Mutating a minibinder against a Mucor CSN8/PSMD8/EIF3K domain-containing protein

Target sequence: MQKRVKFKSFAYMATEFSVKDYTSANVYYTTLNIVFECCYNENLIKATQRITCLDTNTHEYRFVKQLTKAISSENSLLFFQLYHHNPYPAFRSVMDHYTDRIRIQAIARMRKAYLSASISWVGKWLDITHDNNAVLSELNRLVKPSCIKNVDYERQLVYFSKR

Starting binder: SDDDEEEDERDRKAFKLLVRIVLKEQKGKSASAIRAPLVSLLMSDMSPKEKEIFLEAAIDVFEENGDDPKMRELHAFFKKLLKAFKKLQQ

Predicted starting complex, target first:
Amino acid sequence: MQKRVKFKSFAYMATEFSVKDYTSANVYYTTLNIVFECCYNENLIKATQRITCLDTNTHEYRFVKQLTKAISSENSLLFFQLYHHNPYPAFRSVMDHYTDRIRIQAIARMRKAYLSASISWVGKWLDITHDNNAVLSELNRLVKPSCIKNVDYERQLVYFSKR
Amino acid sequence: SDDDEEEDERDRKAFKLLVRIVLKEQKGKSASAIRAPLVSLLMSDMSPKEKEIFLEAAIDVFEENGDDPKMRELHAFFKKLLKAFKKLQQ
Repeated sequence: MQKRVKFKSFAYMATEFSVKDYTSANVYYTTLNIVFECCYNENLIKATQRITCLDTNTHEYRFVKQLTKAISSENSLLFFQLYHHNPYPAFRSVMDHYTDRIRIQAIARMRKAYLSASISWVGKWLDITHDNNAVLSELNRLVKPSCIKNVDYERQLVYFSKR
Repeated sequence: SDDDEEEDERDRKAFKLLVRIVLKEQKGKSASAIRAPLVSLLMSDMSPKEKEIFLEAAIDVFEENGDDPKMRELHAFFKKLLKAFKKLQQ
């Protein structure tokens, strides 16, 4: 009579039915979990801890190192560079859950740094190019009206309120 | 506590999203081909509590798609896996 306990144990089932080829596949799913943790769960500490599980000589390692750096430094330009040039489309699907947060952070930084900025410059930091109306629409969606003093449509400038 | 239940429900919704992303990525593949990616995610440095919630979330997603024979096959496997995991935690 064959024992059924070993076949039904969690360790046996997890080992037998995980991805056996640890080349790109295991790196991919470990990396997907890291992207999920930092962008959807917004748990940068746990995400950073999980990076130690990746081979440092992989594109995936370099990607998530830069992603956690972009998030920790509130660097929207780096975040959107990674968003557009990442190795896998599924990562963009997960990163989509963080775009509002990084955009709000970028607007807050611009408000601190500038009295005014061109709409196209604001768009660069929000990853909205060649559509100034879309930039203004996104500003109005993401921040309270009191954050924007006024818009000069002739000069295409946004004036930030001082607070 | 109420805060723990809210946190668990938030985590379940999050893991359901992750499972759906993997299923979309693995569209057109067999149930056995889909099973391995999900088990690999499960083993990717999740706490015991996270593993339990992830397994429950995966089962829920498979039930939502119960008309698909692949989802019924995945459902059966992951229910066995959850049962085995809960025994380990005793």

All structures and binding outcomes here are computer predictions, not measurements.

Step 1. How does Leu17Phe + Glu25Ala + Pro37Arg + Ser44Ala affect the starting binder? Prediction: Impaired binding. Originally, Leu17 packs against target Tyr40 and His97, Pro37 rests on target Tyr29, and Glu25 and Ser44 hydrogen-bond to target Tyr28 and Asn33. The mutant cannot be placed reliably. Alanine cannot make those side-chain bonds, which may contribute. The starting binder remains the parent sequence, the best so far.

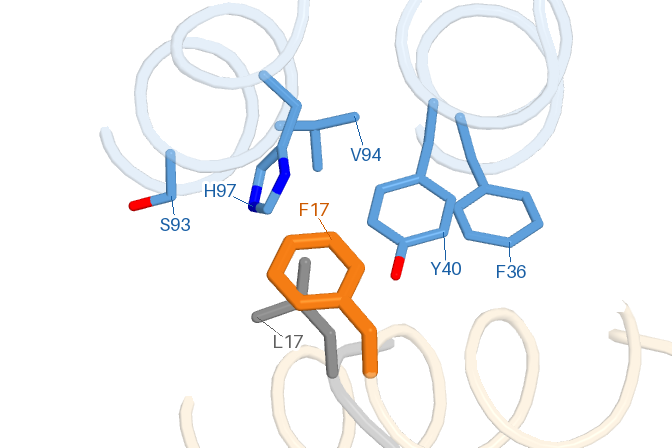
Leu17Phe near target Phe36, Tyr40 and His97, with the old side chain gray, the new one orange and target residues blue. Throughout, dashed lines are the polar contacts of just the one model drawn; the discussion ignores those that don't recur across predictions.

Step 2. Does Leu18Phe + Pro37Ala + Val39Ile + Ser40Ala weaken or strengthen binding? Prediction: Weakens. In the parent, Leu18 (helix 1) sits against target Leu32 and Phe36, while helix 2 residues Pro37, Val39 and Ser40 cover a patch including target Phe17, Val19 and Tyr29. No dependable complex emerges. Losing Ser40's hydrogen bond to the target Val19 backbone is one possible cause.

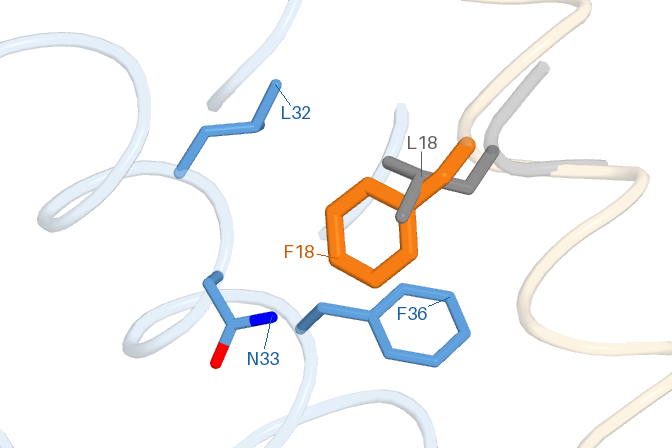
Leu18Phe near target Leu32, Asn33 and Phe36.

Step 3. What's the binding outcome of Leu17Val + Ala84Met + Gln89Met? Prediction: A large improvement. The shorter Val17 keeps target Tyr40 but lets go of His97. On helix 4, Met84 reaches target Met13 as well as Phe10, and Met89 grazes target Lys3 where glutamine had no lasting contact. Better hydrophobic fit is plausible, though no mutation is tested alone. All three enter the parent sequence.

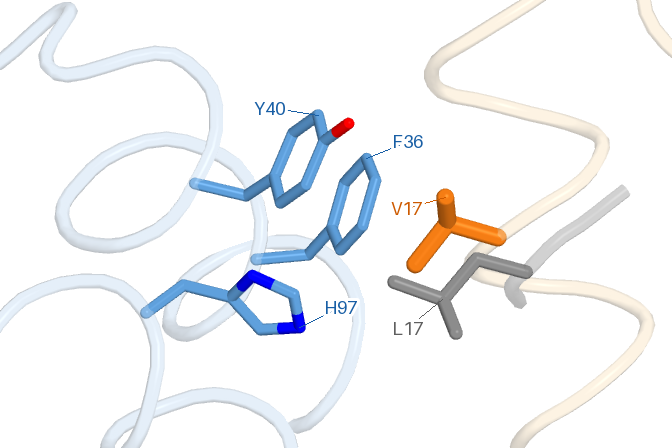
Leu17Val near target Phe36, Tyr40 and His97.

Step 4. Characterise the effect of Leu18Trp + Glu25Asp + Gln26Phe + Val39Ala. Prediction: Severely impaired binding. The parent's Glu25 hydrogen-bonds to target Tyr28 and Tyr29, Gln26 brushes that Tyr29, and Val39 meets target Ala14. The mutant's position is uncertain. Tryptophan may crowd Leu18's site by target Leu32 and Phe36, and aspartate may be too short to reach both tyrosines.

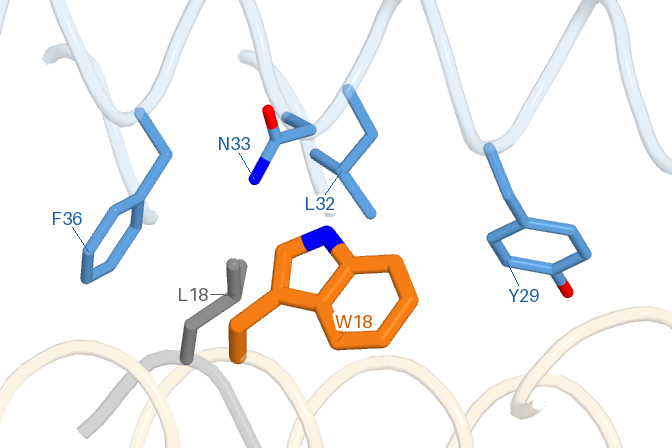
Leu18Trp near target Tyr29, Leu32, Asn33 and Phe36.

Step 5. Does Ala14Tyr + Glu25Lys + Asp45Phe + Leu88Phe weaken or strengthen binding? Prediction: Weakens greatly, with no trustworthy binding arrangement. Binder Ala14 lies against target Phe36 and Tyr40, perhaps leaving no room for a ring. Lysine cannot accept hydrogen bonds as Glu25 does. Bulky rings also replace loop residue Asp45, beside target Arg50 and Cys53, and Leu88, beside target Lys6 and Phe7.

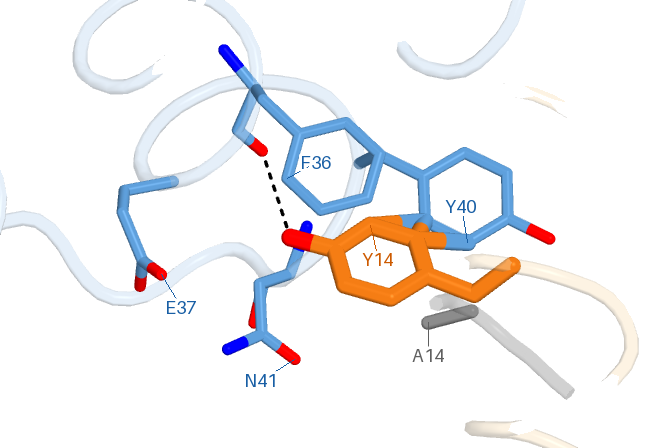
Ala14Tyr near target Phe36, Glu37, Tyr40 and Asn41.

Step 6. What's the binding outcome of Val17Ser + Met43Phe? Prediction: A large reduction. Val17 packs on target Tyr40 in the parent, while Met43, on helix 2, only skims target Tyr22. The mutant has no reliable placement. Polar serine probably covers an aromatic surface poorly, but the rigid phenylalanine could also be responsible.

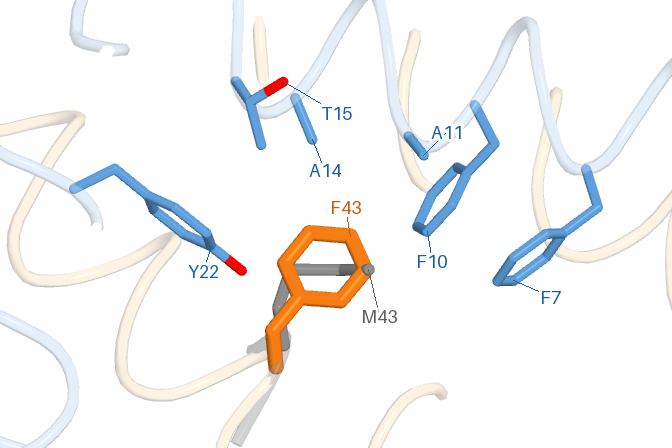
Met43Phe near target Phe10, Ala11, Ala14 and Tyr22.

Step 7. Characterise the effect of Ile21Val + Asp45Asn. Prediction: Improved binding. Val21, on helix 1, keeps target Ala90 and Val94 but releases Ser93. Asn45 retains the backbone hydrogen bond to target Arg50 and the contact with Cys53, and now also packs on that arginine. Binder Met43 gains target Ala11. These conservative changes may let the surfaces settle together better, and both join the parent sequence.

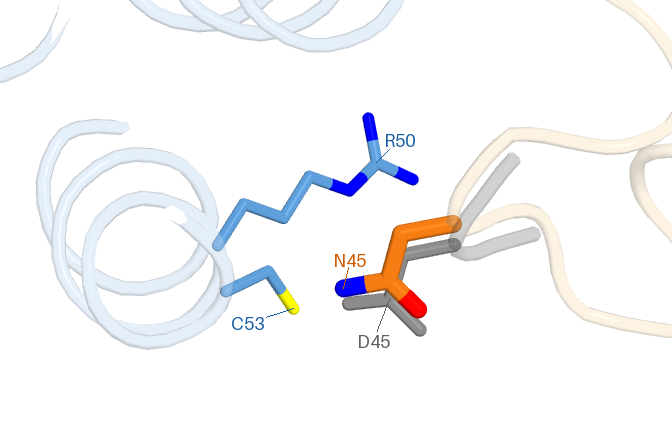
Asp45Asn near target Arg50 and Cys53.

Step 8. Does Ala14Ile + Val39Phe weaken or strengthen binding? Prediction: Weakens greatly. Binder Ile14 keeps target Phe36 but trades Tyr40 for Asn41. Phe39 spreads beyond target Ala14 to Met13, Val19 and Tyr22. Elsewhere, binder Val21 loses target Ala90 and binder Met43 loses target Ala11, suggesting that the added bulk displaces neighbouring contacts.

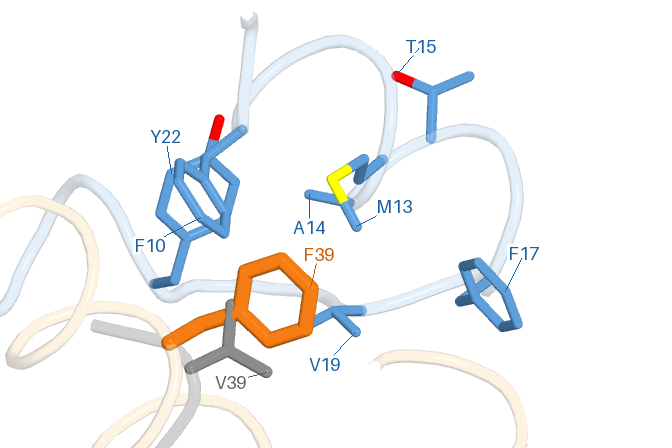
Val39Phe near target Met13, Ala14, Val19 and Tyr22.

Step 9. What's the binding outcome of Val17Leu + Leu18Ile + Glu25Val? Prediction: A large reduction, and the complex cannot be modelled with confidence. The mutations reshape helix 1's hydrophobic contacts with target Tyr40, Leu32 and Phe36. Valine also cannot reproduce Glu25's hydrogen bonds to target Tyr28 and Tyr29, a likely cost.

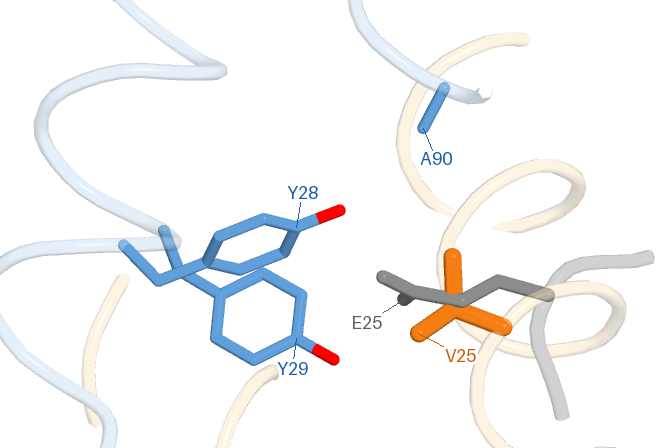
Glu25Val near target Tyr28, Tyr29 and Ala90.

Step 10. Characterise the effect of Phe15Asp + Ser32Asp + Arg35Lys + Lys51Met. Prediction: Improved binding. Asp15 largely gives up phenylalanine's packing on target Phe36, and position 32 still has no stable contact. Lys35 grazes target Val19 instead of Phe17, and Met51 newly brushes target Phe7. These faint contacts hardly explain the gain, but helix 2 also changes partners: Val39 moves from target Ala14 to Tyr22, and Ser40 hydrogen-bonds to that tyrosine's backbone. Although binder Met43 loses target Ala11 and Asn45 loses its bond to target Arg50, all four mutations enter the parent sequence.

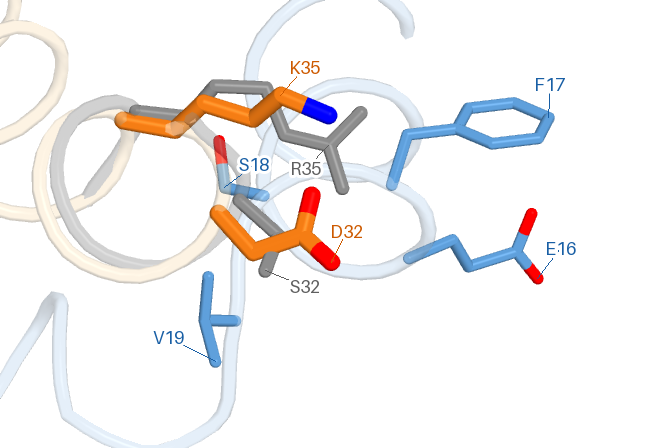
Arg35Lys and Ser32Asp near target Glu16, Phe17, Ser18 and Val19.

Step 11. Does Ala14Ser + Glu25Asp + Met84Ala weaken or strengthen binding? Prediction: Weakens. Binder Ser14 exchanges packing on target Phe36 and Tyr40 for a hydrogen bond to Asn41. The shorter Asp25 bonds to target Tyr28 but no longer Tyr29, and Ala84 leaves target Met13. Binder Val39 and Ser40 also lose target Tyr22. The new polar contact apparently cannot offset these losses.

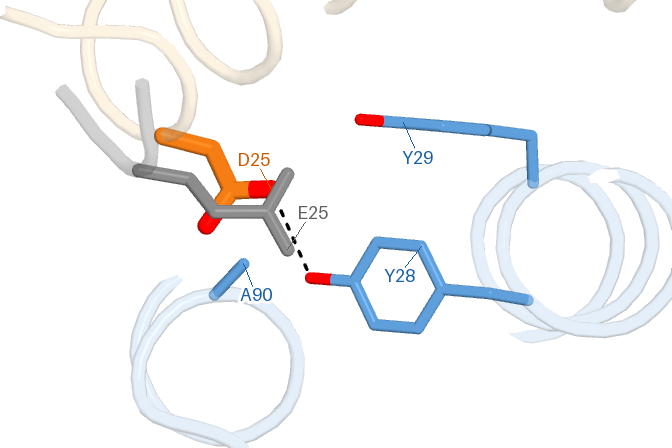
Glu25Asp near target Tyr28, Tyr29 and Ala90.

Step 12. What's the binding outcome of Leu18Phe + Ser40Val + Leu81Ile? Prediction: A large reduction. Phe18 adds target Asn33 to Leu32 and Phe36, but binder Ala14 loses that Phe36 and Val21 loses target Ala90 and Val94, as though the ring props helix 1 away. Val40, lacking a hydroxyl, gives up target Tyr22 and Tyr29 for Asn26. On helix 4, Ile81 loses target Phe10.

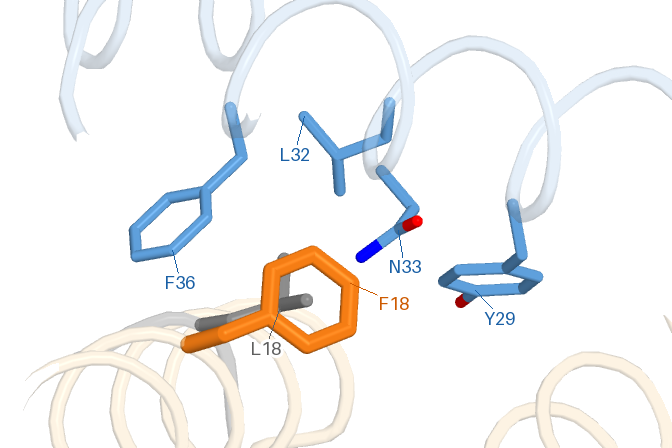
Leu18Phe near target Tyr29, Leu32, Asn33 and Phe36.

Step 13. Characterise the effect of Val17Thr + Asp32Ser. Prediction: Impaired binding. Thr17 preserves valine's packing on target Phe36 and Tyr40 and adds a hydrogen bond to Tyr40. Position 32 remains out of steady contact, while binder Val39 and Ser40 lose target Tyr22. Burying a hydroxyl may cost more than its bond returns, though reversing the Ser32Asp mutation could matter too.

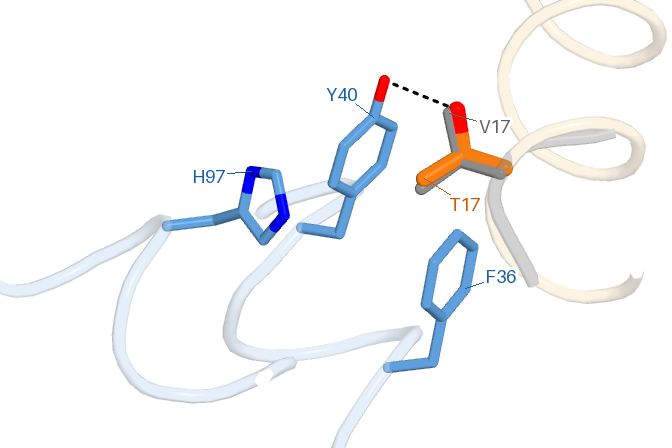
Val17Thr near target Phe36, Tyr40 and His97.

Step 14. Does Ala14Phe + Val17Lys + Gln26Leu + Leu88Ala weaken or strengthen binding? Prediction: Weakens greatly, leaving no credible arrangement. A ring and a charge replace the two small hydrophobic residues facing target Phe36 and Tyr40, probably a poor match. Leucine also cannot make Gln26's hydrogen bond to target Tyr29. Leu88 bonds to target Lys6 through its backbone, so its side chain may matter less.

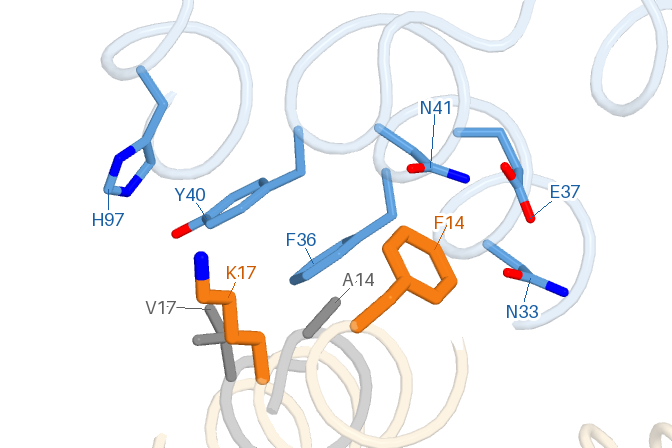
Ala14Phe and Val17Lys near target Phe36, Tyr40, Asn41 and His97.

Step 15. What's the binding outcome of Met84Ala + Leu88Ala + Met89Ser? Prediction: No meaningful shift. Ala84 only skims target Met13, where methionine packed. Ala88 keeps a faint contact with target Lys6 in place of the backbone bond, and Ser89 leaves that lysine. This end of helix 4 seems to contribute little, hinting that Leu17Val mattered most in step 3. The parent sequence stays.

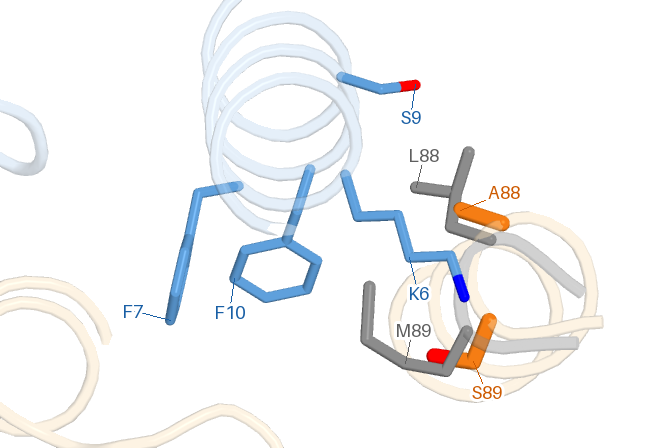
Leu88Ala and Met89Ser near target Lys6, Phe7, Ser9 and Phe10.

Step 16. Characterise the effect of Glu25Thr + Phe77Leu + Gln90Ile. Prediction: Severely impaired binding. Thr25 forfeits both tyrosine hydrogen bonds and merely grazes target Tyr29 and Ala90. Leu77, on helix 4, still packs on target Phe17, while terminal Ile90 drops a faint contact with target Lys6. Binder Ser40 loses its bond to target Tyr22. Losing glutamate's reach and carboxylate seems the likeliest cause.

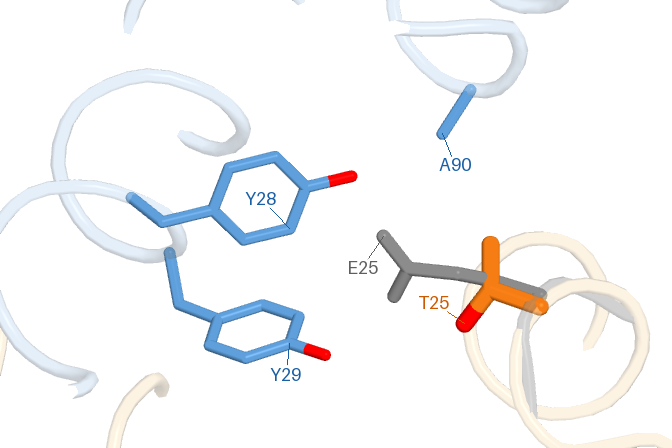
Glu25Thr near target Tyr28, Tyr29 and Ala90.

Step 17. Does Leu41Ser + Ser44Glu weaken or strengthen binding? Prediction: Weakens greatly. Leu41 packs on target Tyr29, whereas serine only brushes that ring and its neighbours. The longer Glu44 bonds to target Asn26, abandoning serine's packing on Thr30 and bond to Asn33. Binder Glu25 loses its bond to target Tyr29, and Val39 and Ser40 lose target Tyr22, suggesting that these neighbouring contacts depend on one another.

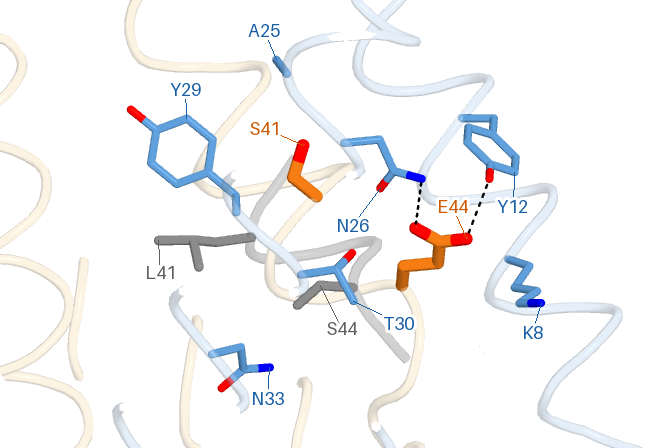
Ser44Glu and Leu41Ser near target Asn26, Tyr29, Thr30 and Asn33.

The best design is the parent sequence from step 10, which carries the mutations of steps 3, 7 and 10. It has a confidently modelled interface and is predicted to bind far better than the start.

Final binder: SDDDEEEDERDRKADKVLVRVVLKEQKGKSADAIKAPLVSLLMSNMSPKEMEIFLEAAIDVFEENGDDPKMRELHAFFKKLLKMFKKLMQ

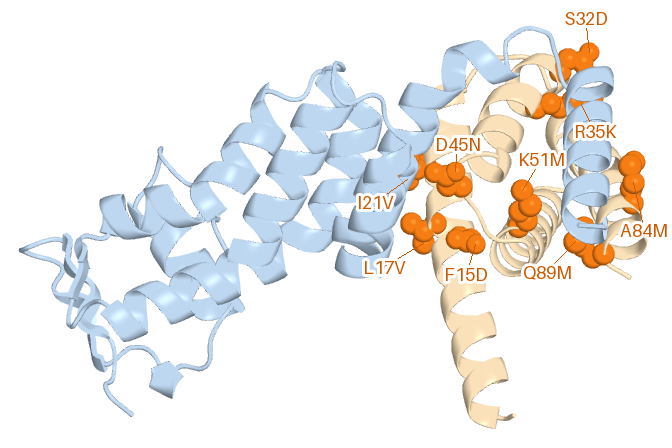
The final complex, with the target pale blue, the binder pale orange and side chains that differ from the start as orange spheres.

What does this target want from a binder? Every step combines mutations, so individual preferences are inferred. On helix 1, the predictions favor compact hydrophobic side chains: Ala14 and Val17 against target Phe36 and Tyr40, Leu18 against target Leu32 and Phe36, and Val21 against target Ala90 and Val94. They also favor Glu25, long enough to hydrogen-bond to target Tyr28 and Tyr29; every design replacing it ranks lower.

Along helix 2 and the following loop, they favor hydrophobic Val39 and Leu41 on target Tyr22 and Tyr29, with small hydroxyl-bearing Ser40 and Ser44 bonding to the target's Tyr22 backbone and Asn33. Binder Phe77, Leu81 and Phe85 cover target Phe17 and Phe10. Binder Glu50 forms salt bridges with target Lys46 and Arg50, though neither it nor Phe85 is varied. Binder positions 84, 88 and 89 appear to tolerate small residues.

The predictions argue against aromatic bulk at binder positions 14, 17, 18 and 39, polar residues at 14, 17 and 41, and new contacts gained at the expense of established packing.